The site on the IrrE N-terminal-like domain-containing protein from Macrococcus poses a problem of mixed chemistry. Acidic and basic side chains sit among hydrophobic ones, spread over helices, strands and loops, and a binder has to accommodate them all. Here an antibody Fv was altered one replacement at a time, each made on the current lead, the best design so far. All structures and effects were computed from models of the interface, and none was measured.

Target: MNLMKLRIGHIDYEVIEQKKPKNDDGTVCVGIIDYFDHEILLMKSLSAEHKRKTLAHEITHGLLHESGFETDEGIHSEDTVNRIGLTLHGFLKDNIEALYELYKPL

Starting Fv: VH: EVQLVESGGGLVQPGGSLRLSCAASGFDYDDDWTHWVRQAPGKGLEWVASISDDGDNIYYADSVKGRFTISADTSKNTAYLQMNSLRAEDTAVYYCARASDEFIFAIFLDYWGQGTLVTVSS VL: DIQMTQSPSSLSASVGDRVTITCRASQSIIVLLAWYQQKPGKAPKLLIYSADKLQSGVPSRFSGSRSGTDFTLTISSLQPEDFATYYCQQALDEPLTFGQGTKVEIK

Folding the sequences together gives this model.
Amino acid sequence: MNLMKLRIGHIDYEVIEQKKPKNDDGTVCVGIIDYFDHEILLMKSLSAEHKRKTLAHEITHGLLHESGFETDEGIHSEDTVNRIGLTLHGFLKDNIEALYELYKPL
Amino acid sequence: EVQLVESGGGLVQPGGSLRLSCAASGFDYDDDWTHWVRQAPGKGLEWVASISDDGDNIYYADSVKGRFTISADTSKNTAYLQMNSLRAEDTAVYYCARASDEFIFAIFLDYWGQGTLVTVSS
Amino acid sequence: DIQMTQSPSSLSASVGDRVTITCRASQSIIVLLAWYQQKPGKAPKLLIYSADKLQSGVPSRFSGSRSGTDFTLTISSLQPEDFATYYCQQALDEPLTFGQGTKVEIK
């Protein structure tokens, strides 16, 4: 099976499912972005819709990080990521056809 | 070989109970989802309930909420649908179905069992 | 809940005919629509996923297309084995919802 890759900034992140994704302190999370290994981890047991929302959340972390905001620097907080991530999810859902038509290869 | 087999259907009186089983084999997976879809005689398909393999995520159709309980036993690769307070409108063939793991972000049901008939009649 | 309105409810056609079945979603589902074929006494079989992708083993005479919330299943040259009932299904969220079905009968 081909792995899903997303380019954020100049970095390719692999999207991977895991049964129990854990952050650095051992807490099980529904999603994790790993900036060193360039991975986005999603909890395998989530519903398909929840995985899409979680992916948008992790992409938002990636956008902030690759824009120069380290975790907890400036606007890069979980509150900011929660708010923007939900809006990004809805935006993509509602507009992806228009965006595809704009950006699709010739 | 991937296979889903339903069992537990039969004839039951209104207000009665039945427990359906969906046995899965040949799936290389943990934490997959099982979906129950029913079809009344001569009618279309109606989603009933869904459960993640670990049992942590469960959804019910409004028409069965409070009467049906979905569960999973990972050690047996089996999902169950406990149907209580059965009504005539619950008469249907009950299918279990799964999406292959390549469908991460959507629910495309490419594996189906053969179905088991539940008849609720006096 | 996302309602799927499918039409026609039935049709009759001859072998070799082009058959078109339509399905409309009550709200955007992006491309997350499946088409299923069901023959009498059998479980449904996935034909098309993501609106226009053929499932493995499905003959190329089957195709799907999308325009906004309107989705179309086309059989370019109907064969005797295509006598069946066809269902669309939105694949976005629970509650999963199906169209009412289209029975295709061979004249």

Residues are numbered sequentially along each chain, not by an antibody scheme.

## Trial 1: heavy p.Asn57Ala

Heavy Asn57, in CDR-H2, hydrogen-bonded to the backbone of target Ser45. Alanine came out far behind in the prediction, with no reliable binding pose. A methyl group cannot make that bond, which may have helped position the antibody.

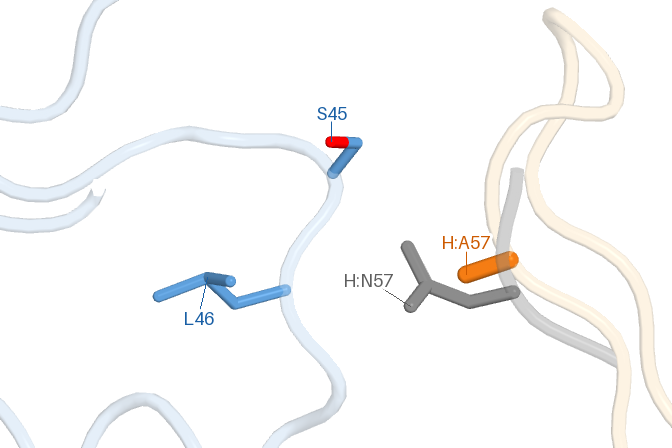
Heavy p.Asn57Ala near target Ser45 and Leu46, with the old side chain gray, the new one orange and target residues blue. Throughout, dashed lines are the polar contacts of just the one model drawn; the text follows the consensus of the predictions, so the two can differ.

## Trial 2: heavy p.Ala106Ile

In CDR-H3, heavy Ala106 grazed target Ala48. Isoleucine was predicted to be deleterious. The complex could not be modelled confidently, perhaps because the branched side chain needed more room.

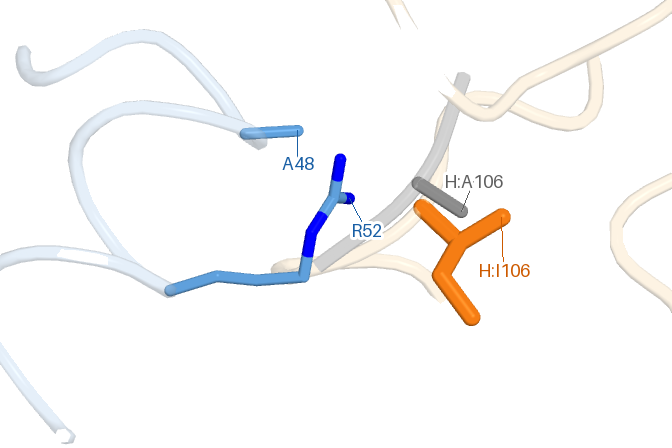
Heavy p.Ala106Ile beside target Ala48 and Arg52.

## Trial 3: heavy p.Asp54Asn

Heavy Asp54 of CDR-H2 formed a hydrogen bond with target Ser45. The replacement was predicted to be neutral and was not kept. Asparagine preserved the bond, suggesting that the charge was dispensable.

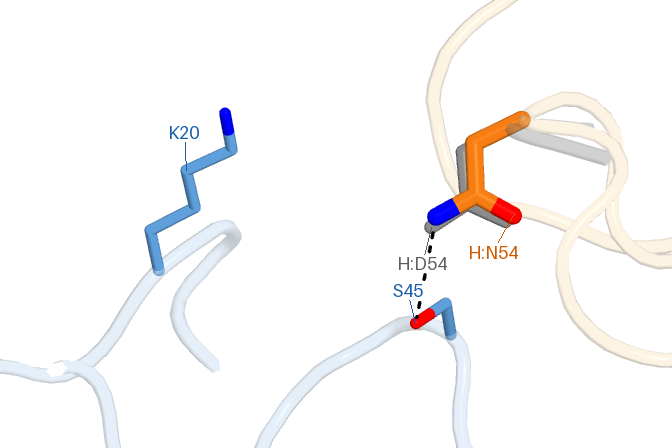
Heavy p.Asp54Asn with target Lys20 and Ser45.

## Trial 4: light p.Asp93Thr

Light Asp93, in CDR-L3, formed a salt bridge with target Arg52 but also lay against the like-charged target Glu49. Threonine came out ahead in the prediction and joined the current lead. It only brushed Glu49, so relief from repulsion apparently outweighed the lost bridge.

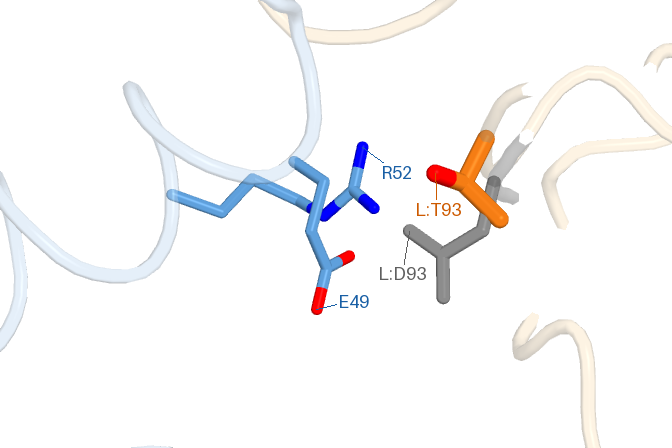
Light p.Asp93Thr near target Glu49 and Arg52.

## Trial 5: heavy p.Trp33Arg

Heavy Trp33, in CDR-H1, lay across the target loop from Ser45 to Ser47 and hydrogen-bonded to the Leu46 backbone. Arginine was expected to hurt. It bonded to the Ser45 backbone and packed only against Ser47, while heavy Asp56 gained a salt bridge to target Lys20. A flexible chain probably covered the loop less well than the flat indole.

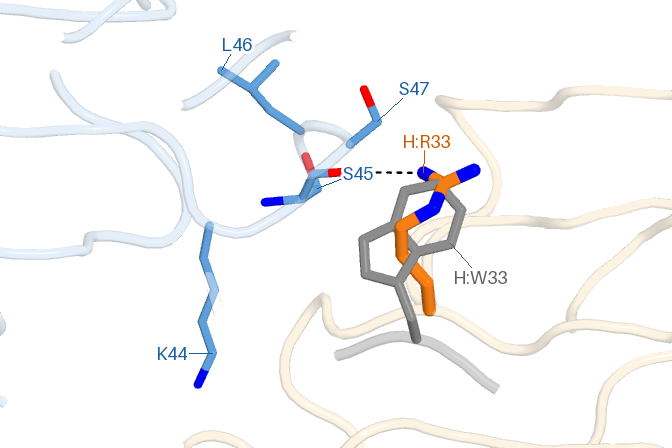
Heavy p.Trp33Arg along target Lys44 through Ser47.

## Trial 6: heavy p.Trp33Tyr

Tyrosine took the place of the same tryptophan on the target's Ser45 to Ser47 loop. It fell behind in the prediction. The ring packed against Leu46 and Ser47, but its hydrogen bond went to the Ser45 backbone rather than Leu46. Despite a new salt bridge from heavy Asp30 to target Lys44, aromatic character alone seemed insufficient.

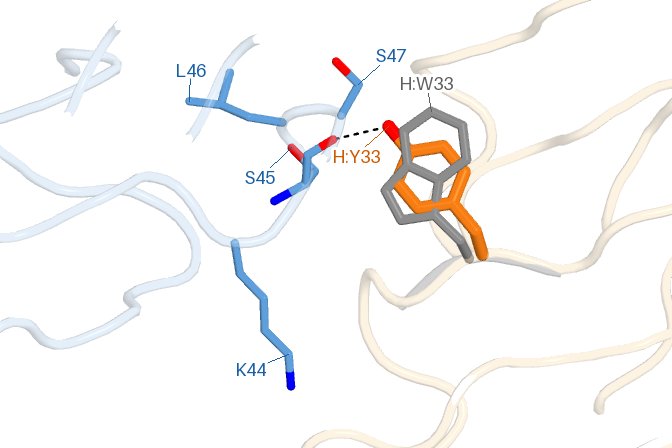
Heavy p.Trp33Tyr beside target Lys44 through Ser47.

## Trial 7: heavy p.Phe105Val

Heavy Phe105, in CDR-H3, nestled among target Met4, Leu42, Lys51, Arg52 and Leu55, with a backbone hydrogen bond to Arg52. Valine was predicted to be beneficial and was carried forward.

The pose shifted. Val105 packed against target Ala48, Lys51 and Arg52 and made a backbone hydrogen bond to Glu17. Heavy Ile104 moved from target Glu17 to Met4, heavy Trp33 gained a bond to the target's Lys44 backbone, and heavy Asp53 paired with target Lys19, though some other packing was lost. The smaller side chain may have let the whole antibody settle more favorably.

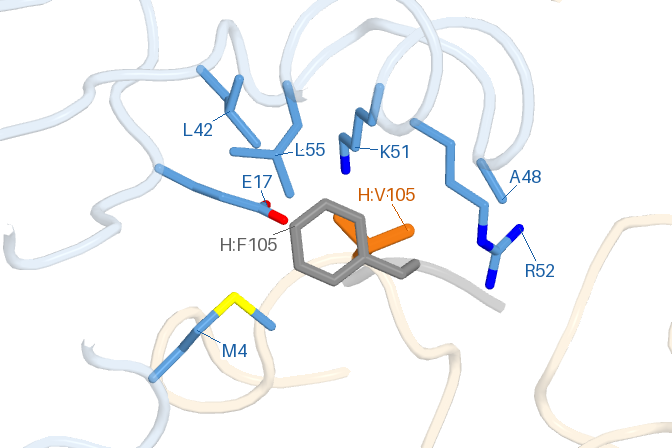
Heavy p.Phe105Val among target Met4, Glu17, Leu42, Ala48, Lys51, Arg52 and Leu55.

## Trial 8: heavy p.Asn57Arg

Heavy Asn57 still held the backbone of target Ser45. The prediction put arginine far behind, and no dependable pose emerged. Given the alanine result, the position seemed to need a polar group with a short reach.

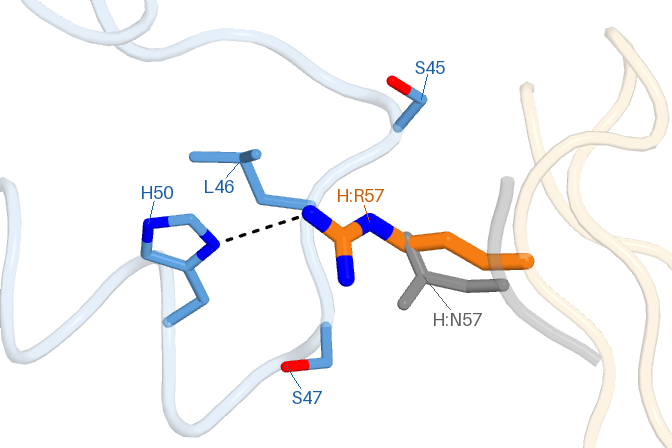
Heavy p.Asn57Arg near target Ser45, Leu46, Ser47 and His50.

## Trial 9: light p.Glu94Asp

Light Glu94 of CDR-L3 rested on target Ser47 and hydrogen-bonded to the Ala48 backbone. Aspartate was predicted to be strongly deleterious, leaving the pose uncertain. With the same charge but one methylene fewer, it may have fallen short of that backbone.

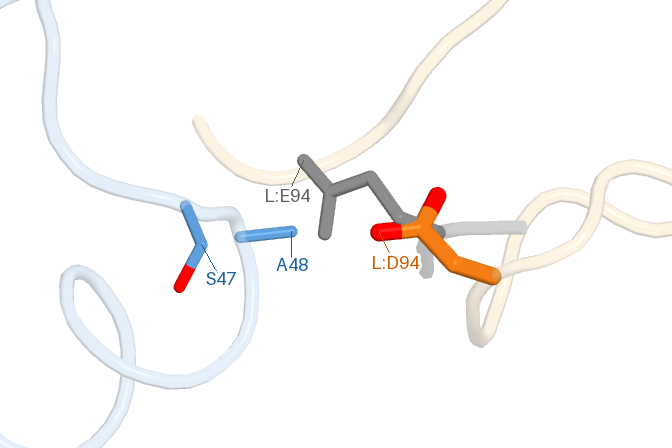
Light p.Glu94Asp with target Ser47 and Ala48.

## Trial 10: heavy p.Val105Asp

Heavy Val105 sat against target Ala48, Lys51 and Arg52, its backbone bonded to Glu17. Aspartate was expected to hurt badly, and the model found no convincing placement. Even with basic neighbors, stripping water from a carboxylate near Glu17 was probably costly.

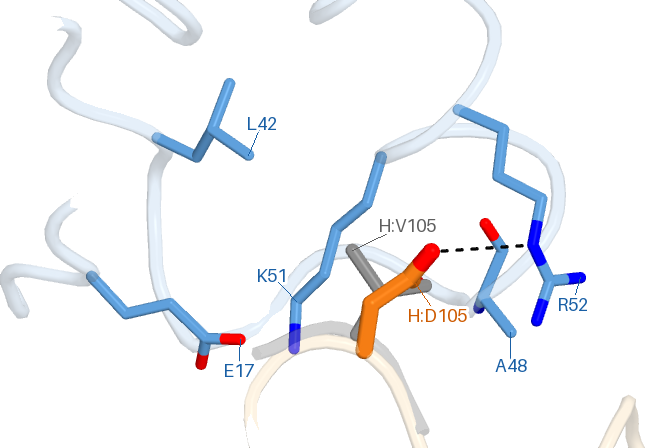
Heavy p.Val105Asp among target Glu17, Leu42, Ala48, Lys51 and Arg52.

## Trial 11: heavy p.Asp30Tyr

In CDR-H1, heavy Asp30 made a backbone hydrogen bond to target Lys44. Tyrosine came out about level in the prediction, so the current lead stood. It made no lasting target contact, but heavy Asp31 gained a salt bridge to target Lys19, possibly compensating.

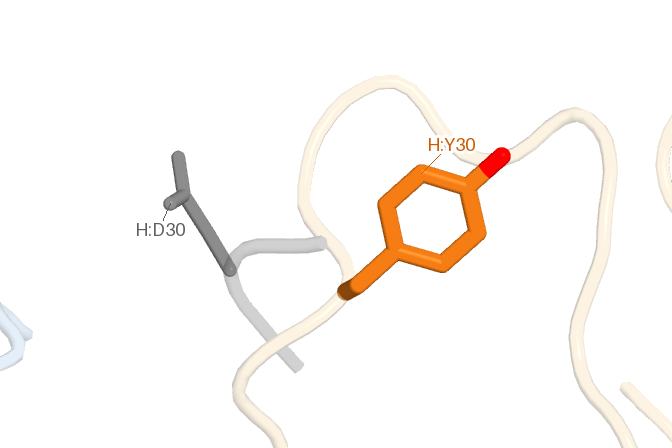
Heavy p.Asp30Tyr, with the old binder overlaid on the new pose and no target residue close enough to draw.

## Trial 12: heavy p.Trp33Leu

Heavy Trp33 now bonded to the backbones of target Lys44 and Leu46 while covering Ser45 to Ser47. Leucine was predicted to be deleterious. It scarcely reached Ser45 and Leu46, and the CDR-H2 contacts around Ser45 rearranged. Like arginine and tyrosine, it lost the Leu46 bond, suggesting that the indole's shape and NH group worked together.

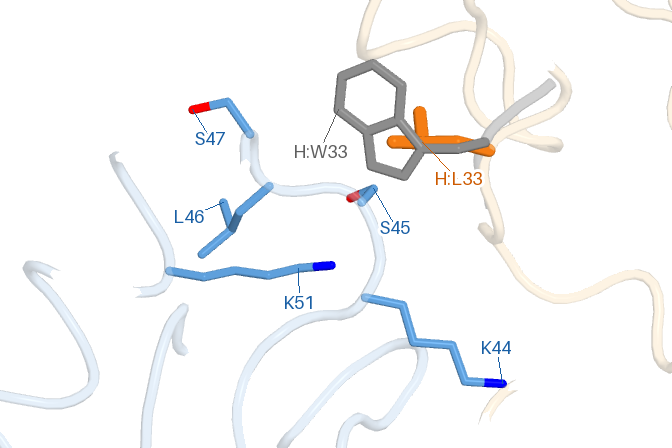
Heavy p.Trp33Leu near target Lys44 through Ser47 and Lys51.

## Trial 13: heavy p.Val105Lys

Lysine replaced the valine lodged against target Ala48, Lys51 and Arg52. This variant came out far behind in the prediction and had no trustworthy pose. Crowding and repulsion from the basic neighbors were plausible causes, and neither sign of charge had suited the position.

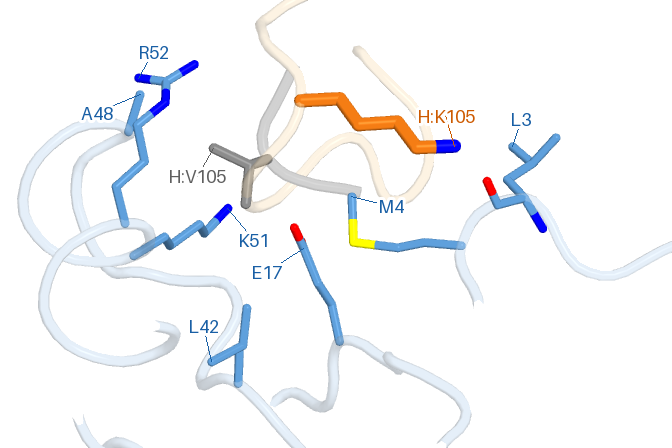
Heavy p.Val105Lys overlaid on the earlier design's pose, among target residues including Glu17, Ala48, Lys51 and Arg52.

## Trial 14: heavy p.Phe103Asp

Heavy Phe103, in CDR-H3, leaned on target Leu3. Aspartate was expected to hurt severely, with no well-defined complex. A carboxylate likely made a poor partner for leucine, though the ring may also have supported its own loop.

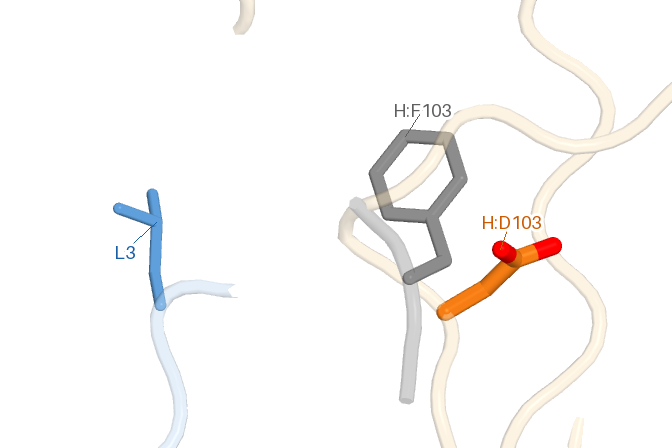
Heavy p.Phe103Asp beside target Leu3.

## Trial 15: heavy p.Ala99Lys

Heavy Ala99, at the base of CDR-H3, had no consistent contact with the target. Lysine was expected to help greatly and became part of the current lead. It reached target Glu17 to form a salt bridge, which apparently outweighed sitting near the like-charged target Lys51.

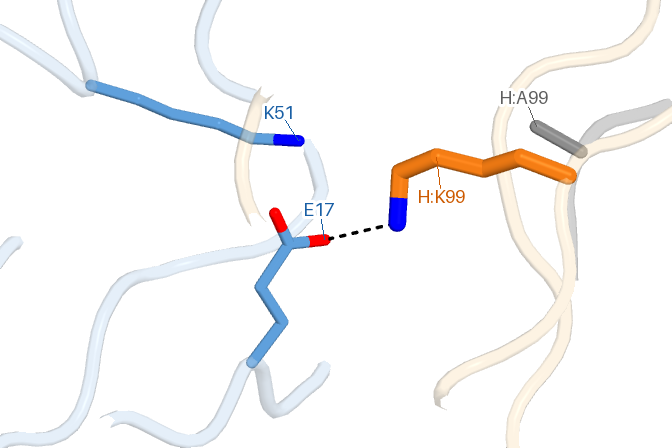
Heavy p.Ala99Lys with target Glu17 and Lys51.

## Trial 16: light p.Tyr49His

Light Tyr49, a framework residue, did not regularly touch the target. Histidine was neutral in the prediction and was not retained. It gained a hydrogen bond to target Asn2, but that contact may have been worth little more than the bonds to water it displaced.

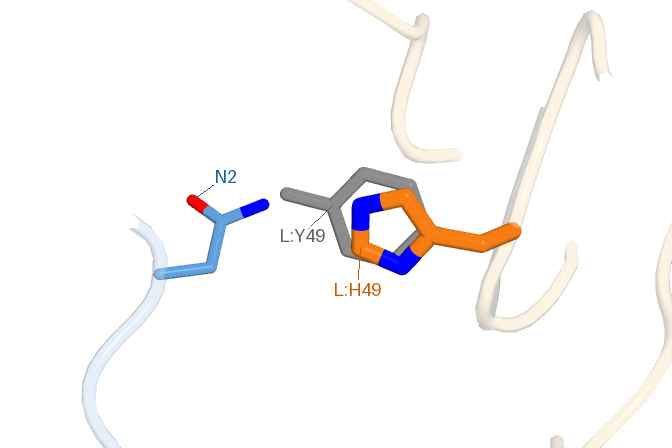
Light p.Tyr49His near target Asn2.

## Trial 17: heavy p.Val105Phe

With heavy Lys99 in place, Val105 still packed against target Ala48, Lys51 and Arg52. Restoring phenylalanine was predicted to be strongly deleterious. The ring contacted target Met4, Leu42, Lys51 and Leu55, and the backbone bond to Glu17 survived. However, packing against Ala48 and Arg52 disappeared, and heavy Ile104 lost target Val15. The bulkier residue probably disturbed the fit of the surrounding loop.

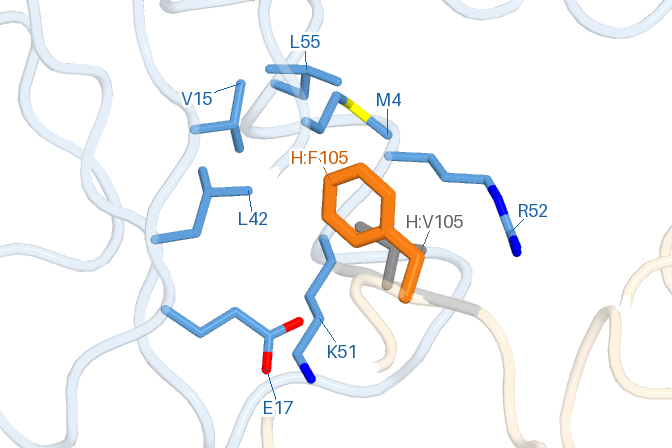
Heavy p.Val105Phe among target Met4, Val15, Glu17, Leu42, Lys51, Arg52 and Leu55.

## The resulting design

The best design overall combined light p.Asp93Thr, heavy p.Phe105Val and heavy p.Ala99Lys. It came out far ahead of the start in the prediction, with a confidently modelled interface.

Final Fv: VH: EVQLVESGGGLVQPGGSLRLSCAASGFDYDDDWTHWVRQAPGKGLEWVASISDDGDNIYYADSVKGRFTISADTSKNTAYLQMNSLRAEDTAVYYCARKSDEFIVAIFLDYWGQGTLVTVSS VL: DIQMTQSPSSLSASVGDRVTITCRASQSIIVLLAWYQQKPGKAPKLLIYSADKLQSGVPSRFSGSRSGTDFTLTISSLQPEDFATYYCQQALTEPLTFGQGTKVEIK

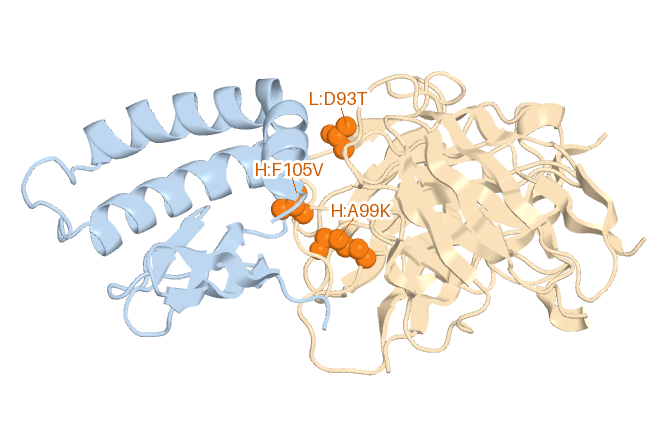
The final complex, with the target pale blue, the binder pale orange and side chains that differ from the start as orange spheres.

## What the target wants

Along the target's Lys44 to Ala48 stretch, the predictions favored side chains precisely sized to bond with the backbone: tryptophan at heavy 33, asparagine at heavy 57 and glutamate at light 94. Heavy 54 could engage target Ser45 with either aspartate or asparagine.

In CDR-H3, they favored lysine at heavy 99 to pair with target Glu17, phenylalanine at heavy 103, and compact nonpolar residues at heavy 105 and 106. Heavy 30 and light 49 tolerated the changes tried without benefiting.

The predictions argued against charge or a bulky ring at heavy 105, a carboxylate at heavy 103, and isoleucine at heavy 106. Facing target Glu49, they preferred uncharged threonine at light 93 to an acid, even at the price of a salt bridge.